A binder for the DUF7678 domain-containing protein from Bacillaceae faces an awkward mixture of aromatic and acidic side chains. Aromatic rings reward close, water-excluding packing, whereas a carboxylate is costly to strip of water unless it receives a hydrogen bond or a positive charge in return.

Target sequence: MRKIKLNYFPNDSNWVGGTIEDLEFEAKVFDEPSKYGIYGGKVSKLSIDGIANYDRGWEFGEDEPFVKDVVEFLEDSTKRFGGGF

Starting nanobody (VHH): QVQLQESGGGLVQPGGSLRLSCAASGRRLFLYITGWFRQAPGKGREFVASINGNDGSIDYTDSVKGRFTISRDNAKNTMYLQMNNLKPEDTATYYCARPSAGYGTISEASFKHWGQGTQVTVSS

A model of the two together, with the target as the first chain:
């Protein structure tokens, strides 16, 4: 599994930031899955520097392996987001 | 690639006030510790003020406490430095900065993204 680090625990927003292997990413992660989320999940926005961008739909990078790794990490990191995972 | 832009510098008399702005693009400032640094002619960069994006913690170097106020408008993705009671020793190029990632300490080495700088000159 690739090395993923989060910057700070989110404040009152659903935004998180971090790195995967030294590439910066930002994501918007809701408490509940939705049809707007990646793979029908909780991640509704994702930007990974230069390789992927999702904003309620793919702009580019859907097939990048880093995308799957980041999304799985964010879906599985329930102690960092609070609420009903 | 530069994603931070300072503005609001200028020439001001001692005792005057200026408000600096740091507009960011591409990344949300509230996800980082962000800060202001300054560099006077012939000196290295020095820390001025920082604001922690998540818990709102604010820190100042001793020489500006009580005179400078750091703040942020998350909707505009902009950080501010209100500078009151300016002194000649505040003359410097002021930079805003943020780290690439992580939870770094307040140090020049931890901050990888810098603006171009805005000049503040305090002179009678």
């Amino acid at each position: 599994m690739r090395k993923i680090k989060l910057n700070y625990f989110p404040n009152d927003s659903n935004w998180v930031g971090g790195t995967i292997e030294d590439l910066e990413f930002e994501a918007k992660v809701f408490d509940e899955p939705s049809k707007y989320g990646i793979y029908g999940g909780k991640v509704s926005k994702l930007s990974i520097d230069g390789i992927a961008n999702y904003d309620r739909g793919w702009e580019f990078g859907e097939d990048e392996p880093f995308v799957k790794d980041v999304v799985e990490f964010l879906e599985d990191s329930t102690k960092r987001f609070g609420g009903g995972f | 690639q530069v994603q931070l832009q300072e503005s609001g510098g200028g020439l001001v008399q001692p005792g005057g006030s200026l408000r600096l702005s740091c507009a960011a693009s591409g990344r949300r400032l509230f996800l980082y510790i962000t800060g202001w640094f300054r560099q006077a002619p012939g000196k290295g960069r020095e820390f001025v003020a920082s604001i922690n994006g998540n818990d709102g913690s604010i820190d100042y170097t001793d020489s500006v406490k009580g005179r400078f106020t750091i703040s942020r408008d998350n909707a505009k993705n902009t950080m501010y430095l209100q500078m009151n009671n300016l002194k000649p020793e505040d003359t410097a190029t002021y930079y805003c900065a943020r780290p690439s990632a992580g939870y770094g300490t307040i140090s020049e080495a931890s901050f990888k993204h810098w603006g171009q700088g805005t000049q503040v000159t305090v002179s009678s």

No experiment stood behind this work: every structure and binding outcome was computed. Residues are numbered sequentially along each chain, not by an antibody scheme. All substitutions were in the nanobody, and each variant was compared with its parent, the best design up to that point.

With Phe30→Pro in CDR1 and Gly102→Tyr in CDR3, the modelled complex seemed more loosely bound. Neither this variant nor the starting design had a dependable pose, so no contact could explain the difference. The starting design remained the parent.

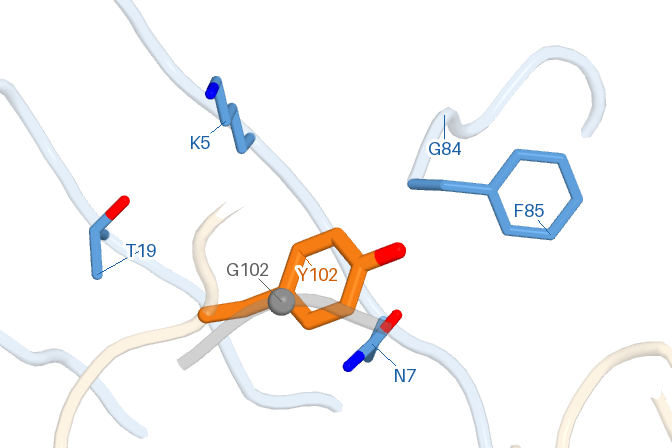
Gly102→Tyr near target Lys5, Asn7 and Thr19, with the old side chain gray, the new one orange and target residues blue. These views use one predicted model apiece and draw its polar contacts as dashes; the text goes by what most predictions agree on, which may be fewer bonds.

Predicted affinity for Arg28→His in CDR1, with Gly53→Pro and Ile58→Thr in CDR2, improved, and a credible pose emerged. His28 packed against target Trp15 and hydrogen-bonded to target Glu26, including through the backbone. Pro53 lay against target Phe9, while Thr58 made no lasting contact. Histidine offers both a flat ring and polar atoms, and proline stiffens a loop, so either may have helped. All three were carried forward.

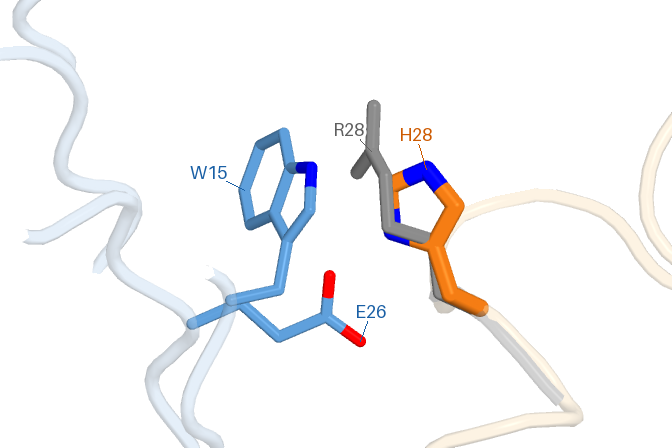
Arg28→His beside target Trp15 and Glu26.

Where Tyr32→Asn, Asn54→Val and Tyr103→Ile were made, computed affinity fell sharply. In the parent, Asn54 had packed on target Phe9, Tyr32 had grazed target Asn7, Phe9, Glu24 and Glu26, and Tyr103 had brushed target Leu6 through Phe9. The variant had no reliable pose, and the loss could not be assigned to one substitution.

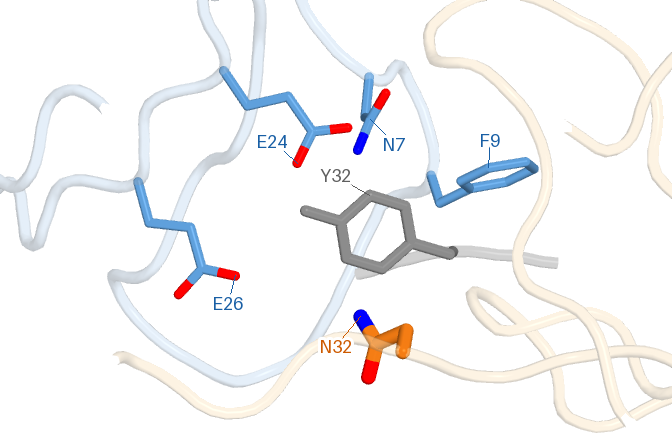
Tyr32→Asn, overlaid on the parent's pose, with target Asn7, Phe9, Glu24 and Glu26.

The binder bearing Pro53→Gln and Asn54→Tyr was predicted to engage the target far less tightly than the parent. Both original residues had rested on target Phe9, and their replacements could not be placed with confidence. Larger side chains may have crowded that ring, or CDR2 may have missed the proline's rigidity.

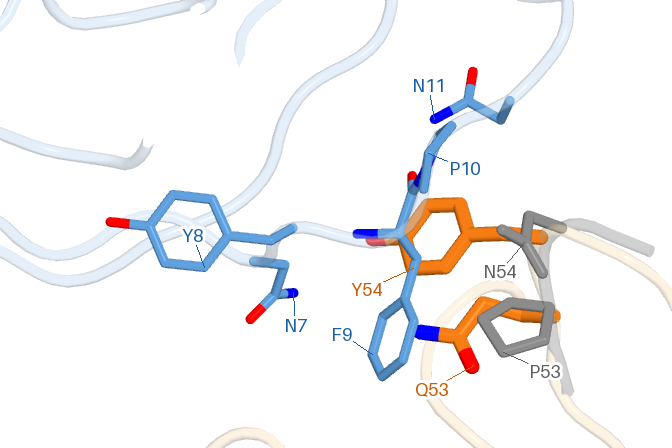
Pro53→Gln and Asn54→Tyr, overlaid on the parent's pose, along target Asn7 to Asn11.

For Arg98→Pro, Tyr103→Phe and Thr105→Asn, all in CDR3, expected binding was much lower, and the pose became uncertain. Arg98 had formed a salt bridge with target Glu24, whereas Tyr103 had touched the target only lightly and Thr105 had no steady contact. Losing the charge was the likeliest cause, though it was not tested alone.

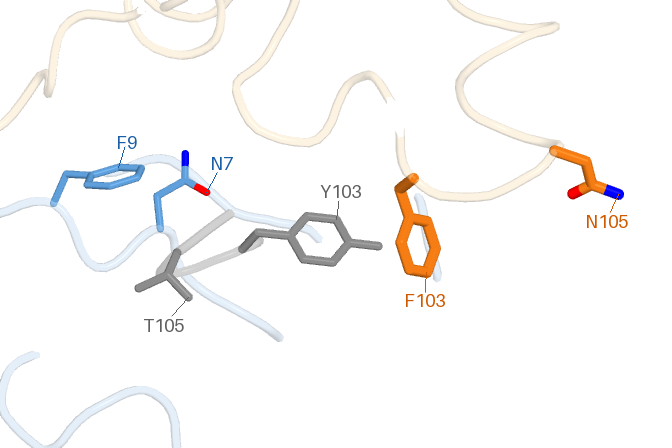
Tyr103→Phe and Thr105→Asn, overlaid on the parent's pose, near target Asn7 and Phe9.

With Tyr32→Phe, Asn52→Asp and Gly102→Ala, the complex seemed more weakly bound in the model, with no settled pose. Gly102 had made a backbone hydrogen bond to target Asn7, and even a methyl group might disturb so close an approach. The variant also removed the hydroxyl of Tyr32 and put a charge at position 52, which had skimmed target Phe9.

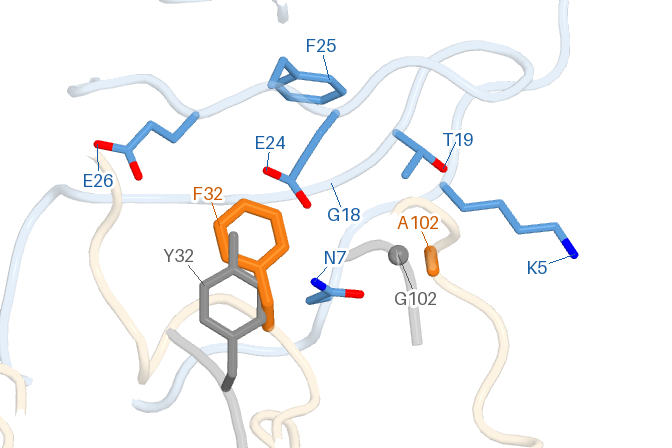
Tyr32→Phe and Gly102→Ala with target Asn7, Glu24, Glu26 and their neighbours.

Predicted affinity for Phe30→Leu with Leu31→His was severely compromised. Both parental residues had packed on target Trp15, with Leu31 also reaching target Val16 and Glu26. No trustworthy pose remained, perhaps because a smaller side chain and a more polar one covered the indole poorly.

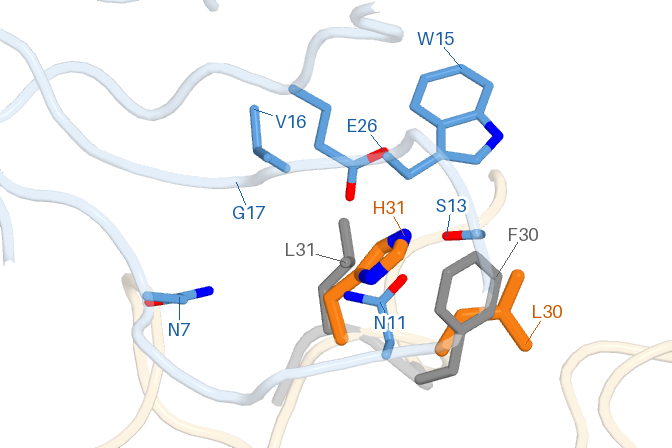
Phe30→Leu and Leu31→His, overlaid on the parent's pose, around target Trp15, Val16 and Glu26.

Where Leu31→Val, Tyr32→Phe and Ile33→Phe were combined, modelled affinity dropped steeply and the binder's placement became unclear. Valine shortened the side chain that had met target Trp15, while phenylalanine added bulk where Ile33 had met target Phe9. All three replacements were hydrophobic, suggesting that hydrophobicity alone was not enough in CDR1.

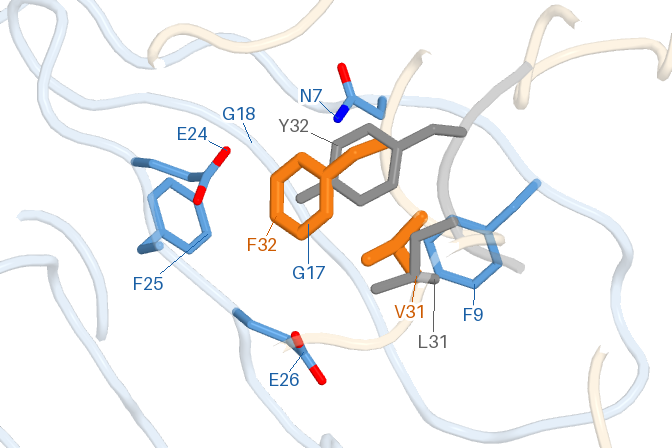
Leu31→Val and Tyr32→Phe near target Asn7, Phe9 and Glu26.

The binder bearing Phe30→Trp and Gly102→Tyr was expected to hold the target less tightly than the parent, and it lacked a convincing pose. Extra bulk may have disrupted the packing of position 30 on target Trp15, the backbone bond from position 102 to target Asn7, or both.

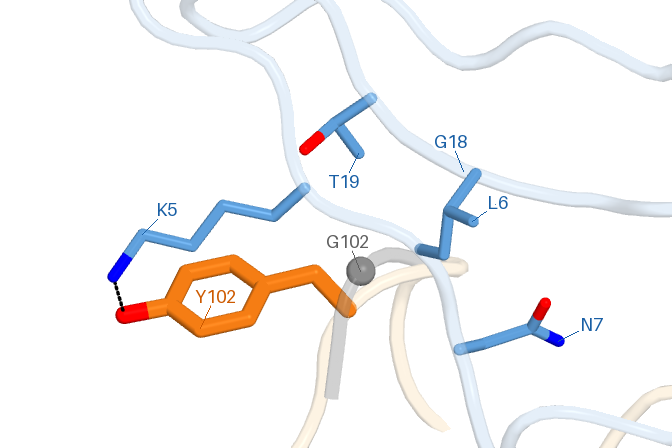
Gly102→Tyr beside target Lys5, Leu6, Asn7, Gly18 and Thr19.

For Ser100→Tyr, Gly102→Ser and His113→Asn, computed binding was far lower, with no dependable pose. His113 had hydrogen-bonded to target Glu24, and Ser100 had grazed target Asn7 and Glu24. Asparagine can also donate a hydrogen bond, but its reach differs, and the other two changes may have crowded CDR3.

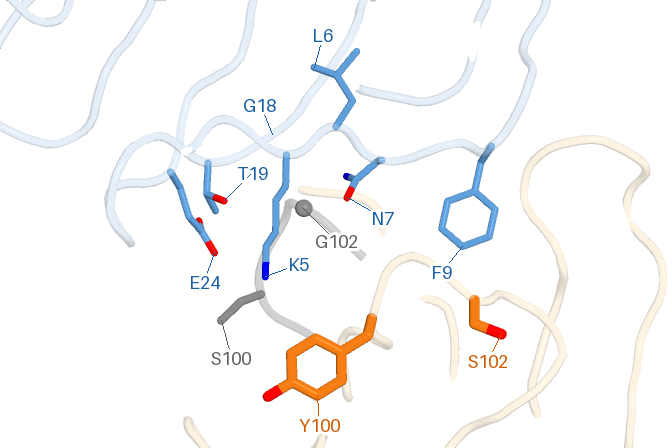
Ser100→Tyr and Gly102→Ser, overlaid on the parent's pose, near target Asn7 and Glu24.

With Tyr32→Met and Gly102→Ala, the predicted complex seemed much looser and its geometry was unresolved. This again removed the tyrosine near target Glu26 and added a side chain where glycine had bonded to target Asn7. The decline was larger than with the earlier Phe32 and Ala102 variant, hinting that the ring mattered, although that variant had also changed Asn52.

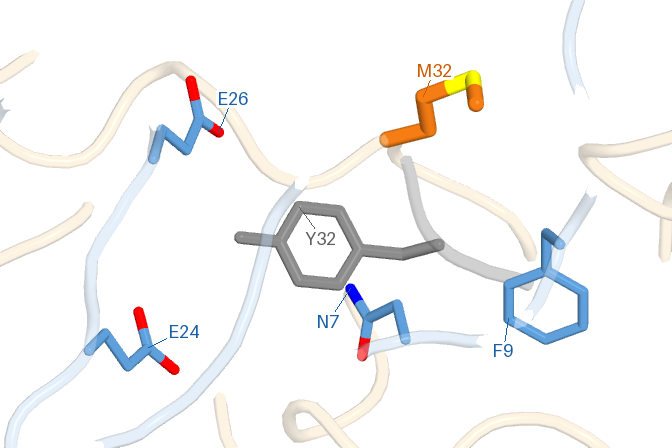
Tyr32→Met, overlaid on the parent's pose, with target Asn7, Phe9, Glu24 and Glu26.

Modelled affinity for Pro99→Val with Gly104→Val improved. Position 99 had no steady target contact before or after, but Val104 gained packing against target Tyr8. Elsewhere, Tyr32 settled onto target Glu26 and Leu31 lost its packing on target Val16. The benefit could have come from the new contacts or from a reshaped CDR3. This variant became the parent.

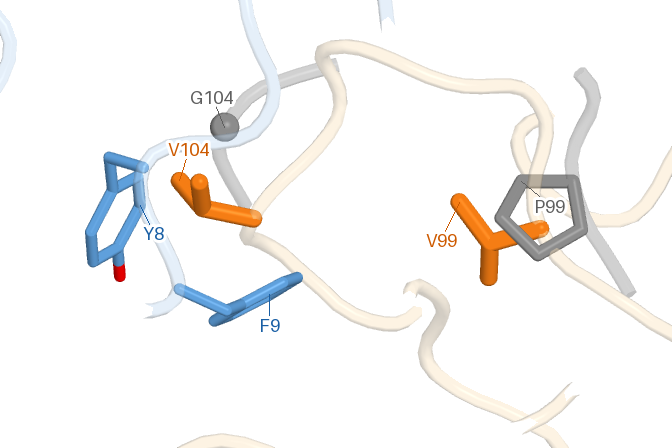
Pro99→Val and Gly104→Val near target Tyr8 and Phe9, with the previous binder overlaid on the new pose.

Where Tyr32→Leu and Pro53→Trp were made, predicted affinity plunged, leaving no reliable pose. Tyr32 by now both packed on and hydrogen-bonded to target Glu26, and leucine's side chain cannot supply that bond. Tryptophan was also far bulkier than the proline that had fitted against target Phe9.

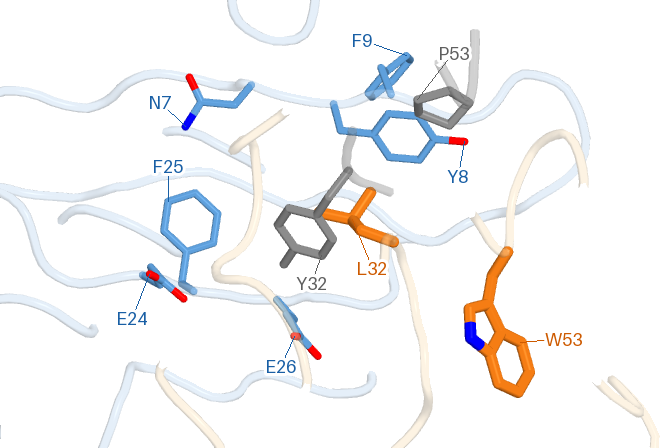
Tyr32→Leu and Pro53→Trp with target Phe9, Glu26 and nearby residues.

The binder bearing Ser100→Gly, Val104→Gly and Ser107→Thr was computed to engage the target more tightly than the parent. Gly100 grazed target Glu24 as serine had, position 107 still lacked a steady contact, and the restored Gly104 only brushed target Tyr8. The contacts did not explain the gain, but packing on Tyr8 appeared dispensable. These changes were kept, alongside Val99.

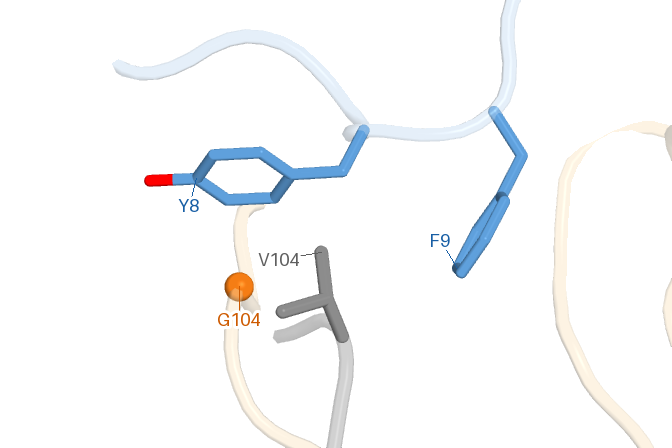
Val104→Gly beside target Tyr8 and Phe9.

For Ile33→Val and Tyr103→Val, expected binding was higher. Val33 preserved the packing on target Phe9 with a smaller side chain, while Val103 gave up the tyrosine's faint contact with target Tyr8. Neither added a contact, so the cause remained unclear. The result did suggest that earlier losses involving Tyr103 owed more to the accompanying substitutions. Both valines joined the parent.

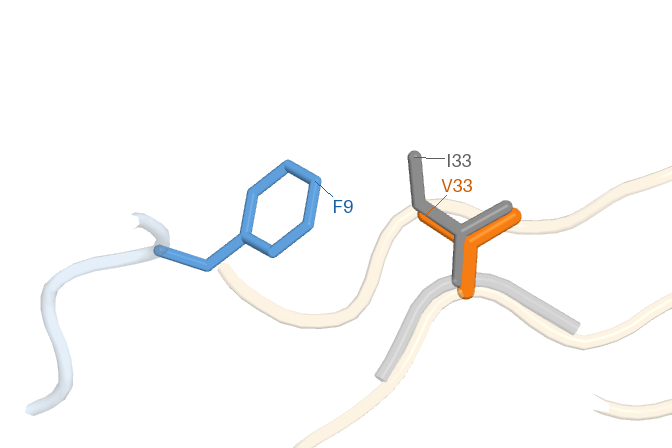
Ile33→Val beside target Phe9.

With Pro53→Ala and Ala101→Lys, the modelled complex seemed far more loosely bound, and the pose was no longer credible. Pro53 had packed on target Phe9. Ala101 had nestled against target Gly18 and Glu24, with a backbone hydrogen bond to the latter. Lysine might look attractive beside a glutamate, but there may have been no room for it.

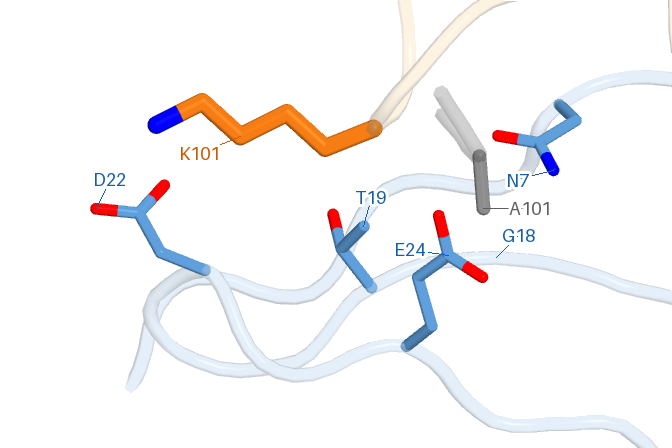
Ala101→Lys near target Gly18, Asp22 and Glu24.

Predicted affinity for Arg27→Leu with Phe30→Leu was heavily compromised, with no well-defined pose. Arg27 had packed on target Glu26, hydrogen-bonded to target Ser47 and formed a salt bridge with target Asp49. Leucine could replace neither polar interaction, and position 30 also lost the ring that had lain on target Trp15.

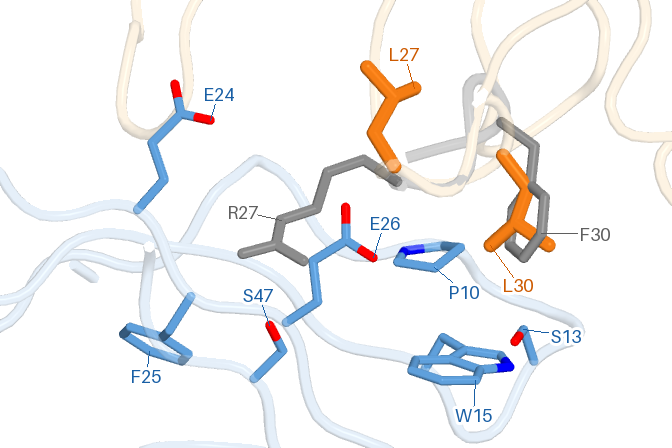
Arg27→Leu and Phe30→Leu near target Trp15, Glu26 and Ser47.

The best design overall was the variant that introduced Val33 and Val103, which also carried His28, Pro53, Thr58, Val99, Gly100 and Thr107. It was predicted to bind far better than the starting nanobody, although its interface was modelled with only moderate confidence.

Final nanobody: QVQLQESGGGLVQPGGSLRLSCAASGRHLFLYVTGWFRQAPGKGREFVASINPNDGSTDYTDSVKGRFTISRDNAKNTMYLQMNNLKPEDTATYYCARVGAGVGTITEASFKHWGQGTQVTVSS

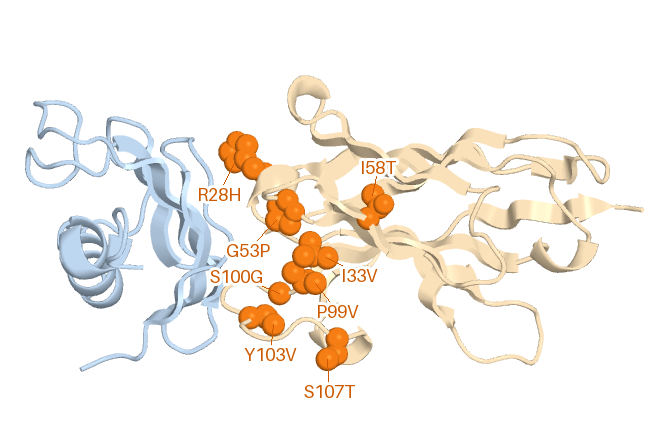
The final complex, with the target pale blue, the binder pale orange and side chains that differ from the start as orange spheres.

The predictions favored a binder that covered two aromatic residues and satisfied the carboxylates around them. Target Trp15 took rings and a leucine, from the binder's His28, Phe30 and Leu31. Target Phe9 took compact hydrophobic side chains, from Val33, Pro53 and Ile106. Positive charges and hydrogen-bond donors served the acids: Arg27 and framework Gln1 met target Asp49, His28 and Tyr32 met target Glu26, and Arg98 and His113 met target Glu24. Small residues, Ala101 and Gly102, accompanied backbone bonds to target Glu24 and Asn7.

The predictions disfavored variants that enlarged positions 101 or 102, removed Arg27 or Arg98, or replaced Phe30, Leu31, Tyr32 or Pro53. Because substitutions always came in groups, these preferences remained inferences rather than isolated effects.